# Variants of a minibinder against a Catenulispora PRC-barrel protein

The target was a PRC-barrel domain-containing protein from Catenulispora.

Target sequence: MSTSTHIEITVGAAVRGDEGFVGEVEQIVLDPSGQFAKRISIRPRHEGGTARLIPAALLKAGPDGGMRLPRTLAGFEEFPPADGRDR

Starting binder: MEMVLDKNSNGGGLAIYIEDPNIIYRVSVSPEMAKRVRRVFEKNKDKIYALLEKLKKEGKSKEEIGRRLLELFNRLMAEAQ

Modelled complex:
């Protein structure tokens, strides 16, 4: 139990949702000065999966040192794609 | 224009959430960096939260809070080498 709010986000950390594994943290998006965390890019492991940009506050600490996103896989897939920028 | 950390970056530190300065993130590009950031944060947790609470009570903007926390943590990381 913590009386303060702090969250560890590491590139490569596993992210789990309501139905199990969703993907891994790929990018941490900060403001230009590096003072503010904005969004986290999460990449699914399966072929054909699209990395999604998630508001940082939606990610919570998970039980095994990973992270938890309280969404179903379908909910995760409703977030904006990160990979559309490279086409 | 944004700063993006990924597996090819070299970095780690503290940030606050852009919409809520009460949420502090420890951000790292690798497990090795995460261990260093965690060690410094846990050793200095009282100082870090004391600064956050002081600045909130003084009515400082989230921008000033973010700047001051980042400056403090960068000093603490440098001292820990």

The structures and binding effects described here, however plausible, were computed rather than measured.

## 1. K7Q

The binder swap K7Q was predicted to diminish binding sharply. K7 sat in a loop and only grazed the target's V11 and E26, yet with glutamine there the binder could not be placed reliably. The lysine's positive charge may have complemented E26, although so slight a contact hardly explained so large a loss. The starting design remained the incumbent.

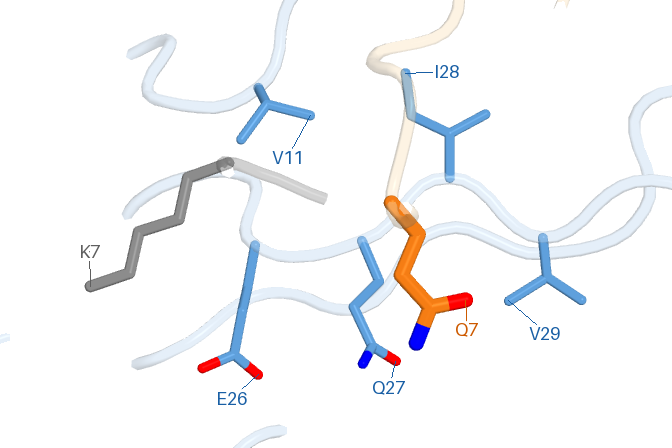
K7Q laid onto the earlier design's pose, with the old side chain in gray, the new one in orange, and target residues including V11 and E26 in blue. Dashes in these pictures mark polar contacts in a single prediction; the text counts only contacts that most of the models share.

## 2. I23E

Computed binding went down steeply with I23E, and the swap was dropped. I23, in the binder's third strand, had made light contact with the target's T5, I7 and A57, whereas the variant gave no credible complex. Glutamate probably fared badly because a charge is costly to shield from water beside nonpolar groups.

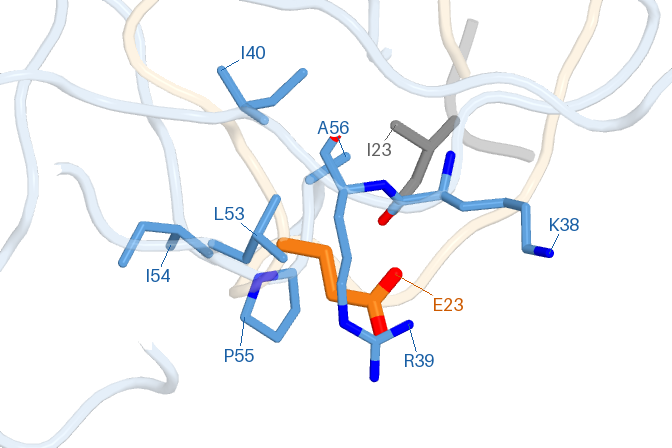
I23E superimposed on the earlier pose, with target residues including K38, I40, P55 and A56.

## 3. V29S

The calculation favored V29S, and this variant became the incumbent. Valine and serine alike just brushed the target's V11 from the loop after the third strand. Farther away, binder L5 shifted its packing from the target's L30 to I28, and binder M3 lost contact with target G34. A small polar residue may have suited the loop better, but the local contacts did not explain the gain.

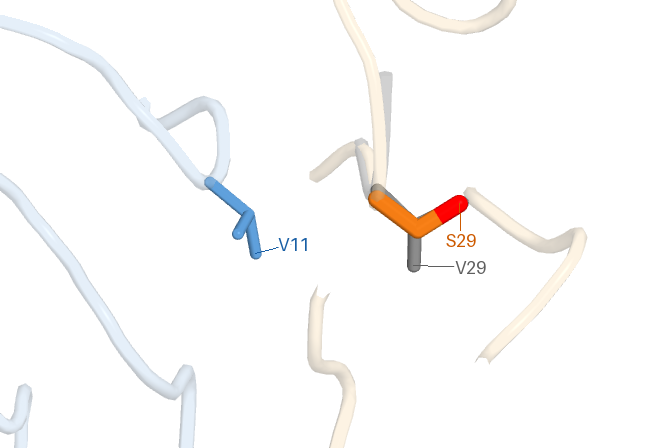
V29S beside the target's V11.

## 4. K47R

Predicted affinity was essentially unchanged by K47R, so the incumbent kept its lysine. Neither side chain engaged the target consistently from this position in the binder's first helix. Trading one long, positive residue for another presumably altered little that the target could sense.

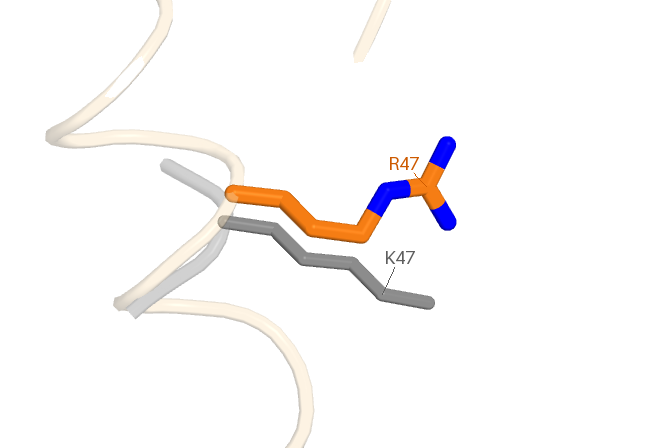
K47R, with no target residue near enough to be drawn.

## 5. I23T

I23T was expected to reduce affinity and was not retained. Threonine nestled against the target's I7, where isoleucine had only skimmed T5 and I7, but the hydrogen bond from binder Y49 to target H6 disappeared. Together with I23E, this suggested that position 23 preferred a hydrophobic residue, with a neutral, β-branched polar one doing less harm than a charge.

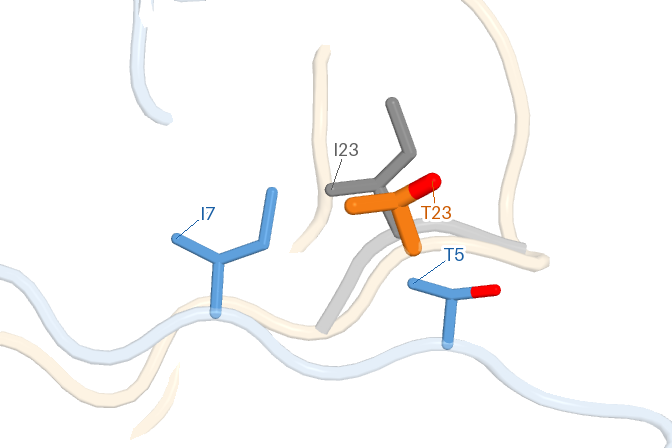
I23T with the target's T5 and I7.

## 6. P21T

The calculation strongly disfavored P21T, and the proline stayed. It lay in the loop leading into the binder's third strand, in glancing contact with the target's T3, S4 and T5. The threonine variant had no dependable binding mode. Because proline restricts its own backbone, it may have held the loop in a shape that lined the strand up with the target.

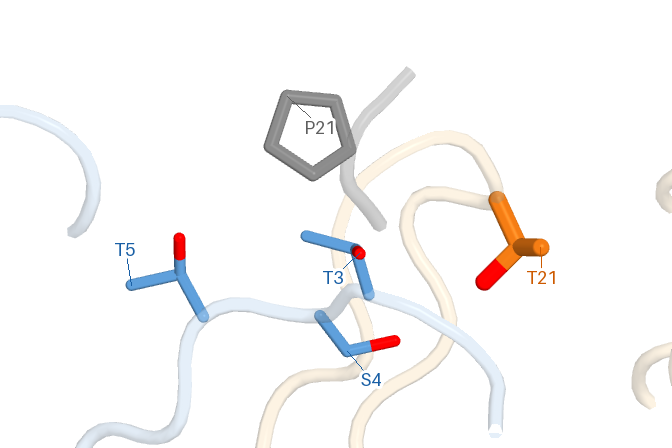
P21T overlaid on the earlier pose, near the target's T3, S4 and T5.

## 7. D6Y

With D6Y, predicted affinity was far lower, and the incumbent stood. D6, in the loop after the binder's first strand, had only marginal contact with the target's V11, E26 and Q27. Tyrosine left the placement of the binder uncertain. Aspartate often stabilizes turns, so a distorted loop was one possible cause, and crowding by the large ring was another.

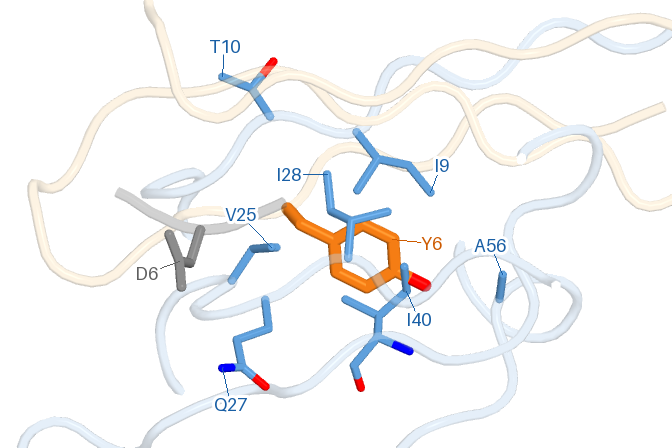
D6Y laid onto the earlier pose, among target residues including I9, T10, Q27 and I28.

## 8. L14A

L14A was predicted to diminish binding greatly and was set aside. From the binder's second strand, leucine had just reached the target's G34, while alanine made no lasting contact. Next door, binder A15 lost its packing against target F36, and backbone hydrogen bonds vanished between binder I16 and target Q35 and between binder N22 and target T5.

New contacts from binder R38 to target E8 and from binder Y49 to the backbone of target T5 did not compensate. The leucine's bulk probably kept the second strand seated so that its neighbors could bind.

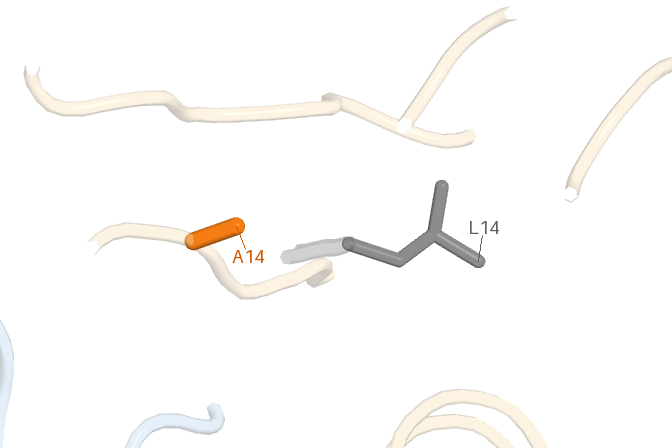
L14A, with the old binder laid onto the new pose and no target residue close enough to show.

## 9. Y25K

Y25K sent computed binding down a long way, so tyrosine was kept. Its ring had projected from the third strand into a hydrophobic patch formed by the target's I7, I9, A37 and A56. With lysine, no convincing complex emerged. A flexible chain with a charged tip was likely a poor substitute for a broad aromatic surface in that setting.

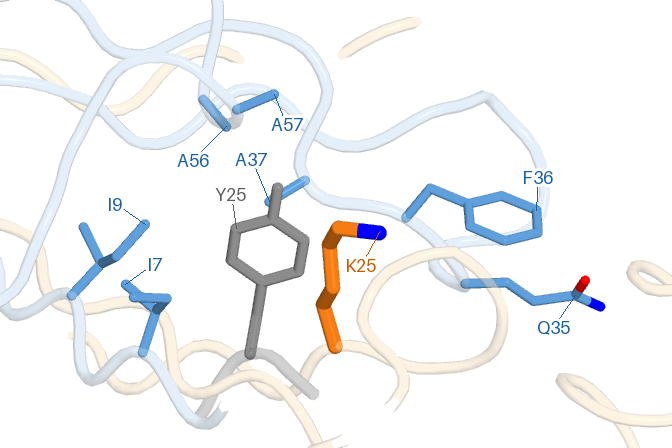
Y25K superimposed on the earlier pose, with target residues including I7, I9, A37 and A56.

## 10. I24D

I24D was expected to reduce affinity severely and went no further. Binder I24 had rested against the target's S4 while its backbone hydrogen-bonded to T5 and I7. The aspartate variant could not be positioned with any certainty. Although those bonds belonged to the main chain, aspartate is a poor strand former and may have unsettled the extended conformation they required.

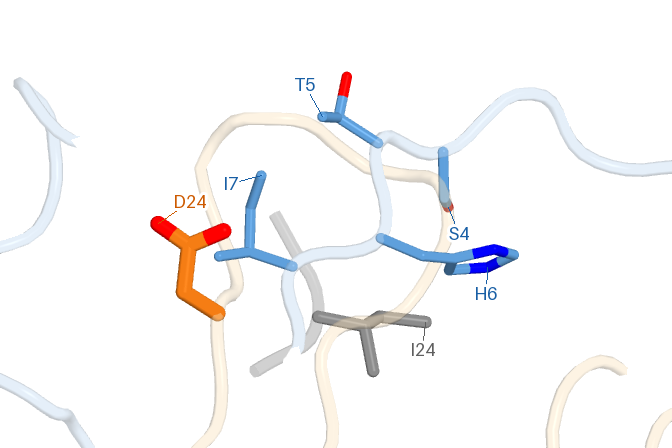
I24D overlaid on the earlier pose, alongside the target's S4, T5, H6 and I7.

## 11. V27L

Predicted affinity was much lower for V27L, leaving the incumbent in place. The valine, also in the third strand, had fitted against the target's I28, and leucine yielded no trustworthy arrangement of the two chains. Both residues are hydrophobic, so shape was the likely issue: leucine reaches farther and lacks the β-branching that favors a strand.

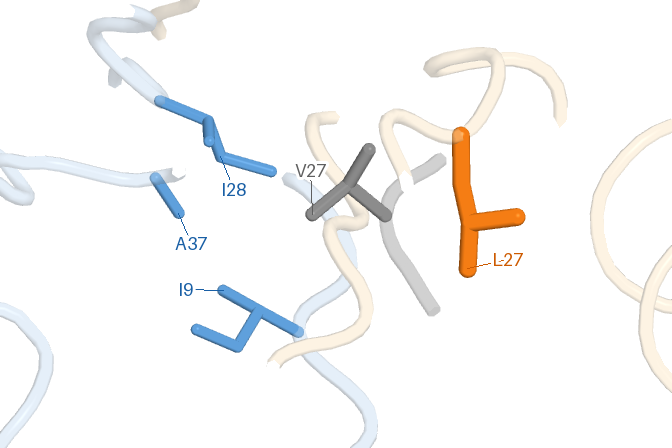
V27L laid onto the earlier pose, with the target's I9, I28 and A37.

## 12. R26L

R26L was predicted to boost binding, and it joined V29S in the incumbent. Arginine had lain against the target's E8 and formed a salt bridge with it. Leucine gave up that bridge but contacted both H6 and E8, preserving the third strand's backbone bonds to target I7 and I9.

Elsewhere, binder E2 gained a salt bridge to target K38, binder L5 and R38 packed against target L30 and E8 respectively, and binder Y49 lost its hydrogen bond to target H6. Exposed salt bridges often contribute little because water competes for both partners, so the broader packing may have outweighed the lost charge pair.

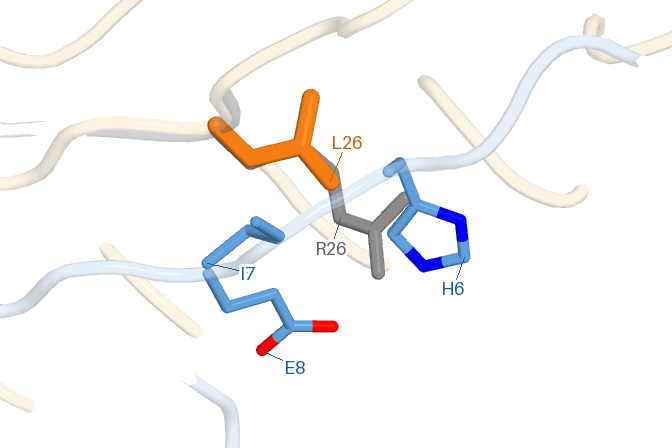
R26L opposite the target's H6, I7 and E8.

## 13. E42K

Computed binding stayed about level with E42K, which was not carried forward. Glutamate had grazed the target's H6 from the binder's first helix, and lysine made no persistent contact. Tolerance of a full charge reversal suggested that this position contributed little to the interface.

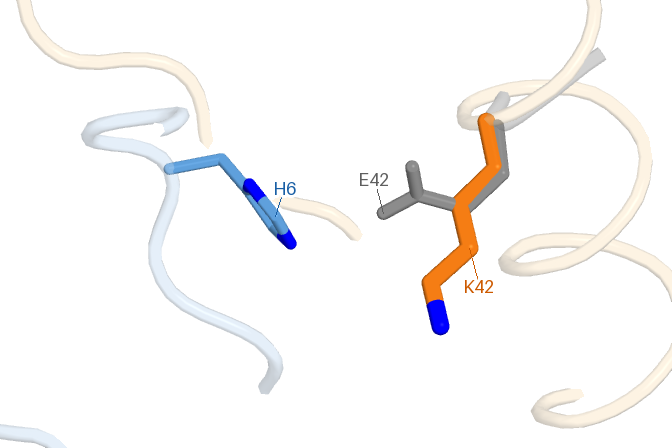
E42K near the target's H6.

## 14. M1W

M1W was disfavored by the calculation, and the incumbent was unchanged. The binder's N-terminal methionine had lightly touched the target's P32. Tryptophan reached D31 as well but settled firmly against neither. The large ring may have found nowhere to bury itself, though these faint contacts left the cause open.

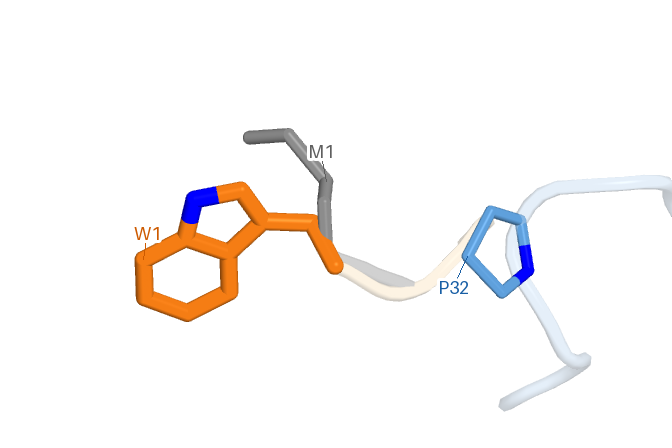
M1W beside the target's P32.

## 15. N22Q

N22Q was expected to reduce affinity markedly, so asparagine remained. Both amides brushed the target's T5 from the loop just before the third strand, and the differences lay elsewhere. Binder I16 lost its backbone bond to target A37, binder I18 its packing against target F36, and binder Y25 its hydrogen bond to the backbone of target A57. Asparagine adopts turn conformations more readily than glutamine, so an altered loop may have disturbed the strands on either side.

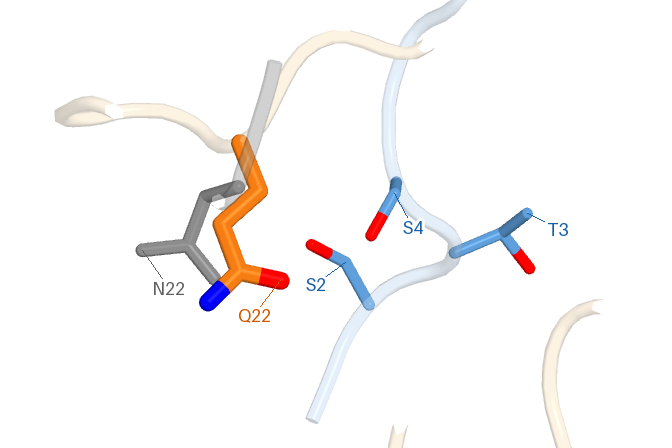
N22Q with the target's S2, T3 and S4.

## 16. M1P

Computed binding went up with M1P, which entered the incumbent alongside R26L and V29S. Like methionine, proline only skimmed the target's P32, so the contacts offered no explanation. Given the result with tryptophan, a compact, rigid residue may simply have suited the binder's terminus better than a large one.

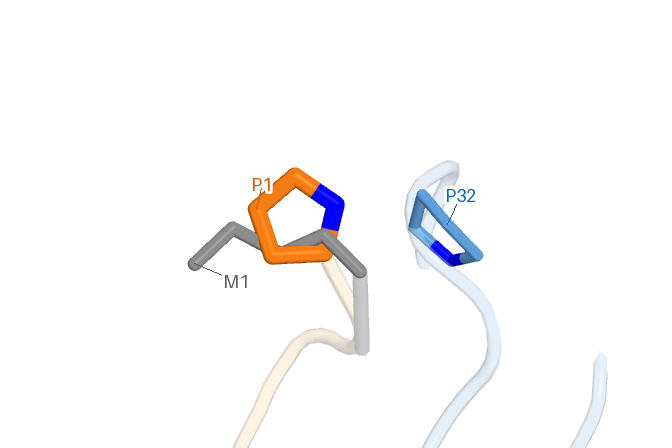
M1P next to the target's P32.

## 17. N22Y

Predicted affinity was lower with N22Y, and the swap was not adopted. Asparagine had made slight contact with the target's S4 and T5, whereas tyrosine held no stable contact. Binder Y49 gained a hydrogen bond to the backbone of target T5, but binder L5 and Y17 lost their packing against target L30 and A56 respectively, and binder I18 lost its backbone bond to target A37. Since the smaller glutamine had been more damaging, loop geometry seemed a likelier cause than bulk alone.

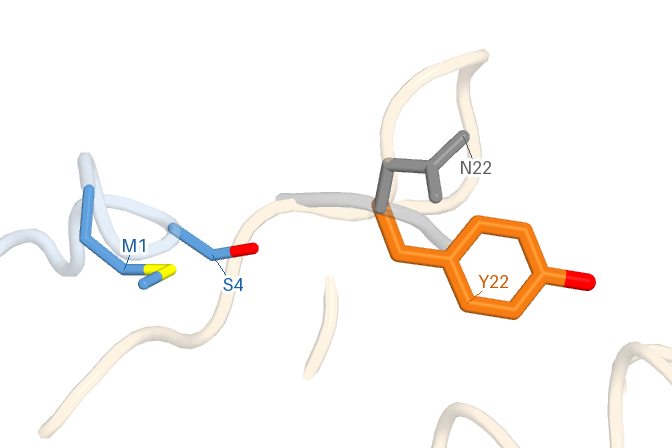
N22Y with the target's M1 and S4.

## The best design and what the predictions favored

The best design carried M1P+R26L+V29S. Its predicted affinity was far higher than that of the starting binder, and its interface was modelled with confidence.

Final binder: PEMVLDKNSNGGGLAIYIEDPNIIYLVSSSPEMAKRVRRVFEKNKDKIYALLEKLKKEGKSKEEIGRRLLELFNRLMAEAQ

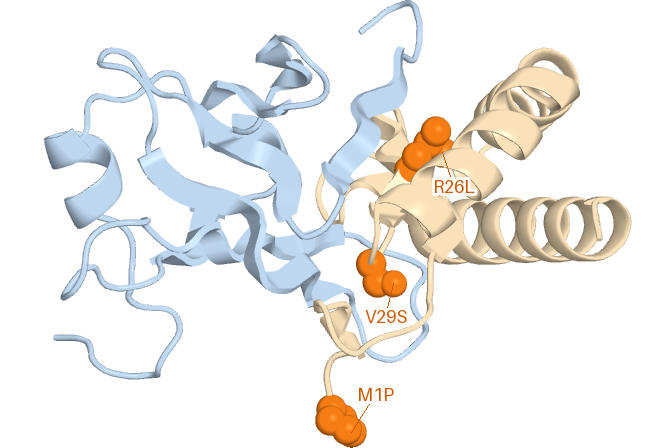
The whole final complex, with the target in pale blue, the binder in pale orange and the side chains of M1P+R26L+V29S as orange spheres.

In the models, the interface rested on backbone pairing. Binder M3 and L5 paired with target L30 and I28, binder I16 and I18 with the target's Q35–A37 segment, and binder I24, L26 and S28 with the target's T5–V11 stretch. Around that framework, binder A15, I16, I18, K62 and E63 enclosed target F36, while binder E2 and R38 formed salt bridges with target K38 and E8 respectively. The side chains in that enclosure and those bridges were never varied.

The predictions favored a largely hydrophobic third strand on the binder: isoleucine at 23 and 24, tyrosine at 25 for the target's nonpolar patch, leucine over arginine at 26, and the compact valine at 27. They also favored proline at 1 and serine at 29, and were indifferent to the swaps tried at 42 and 47. They disfavored charges at binder positions 23 to 25, a longer side chain at 27 and a bulky ring at 1. They also argued for keeping the binder's D6, K7, L14, P21 and N22, which hardly contacted the target but may have held the binding strands in place.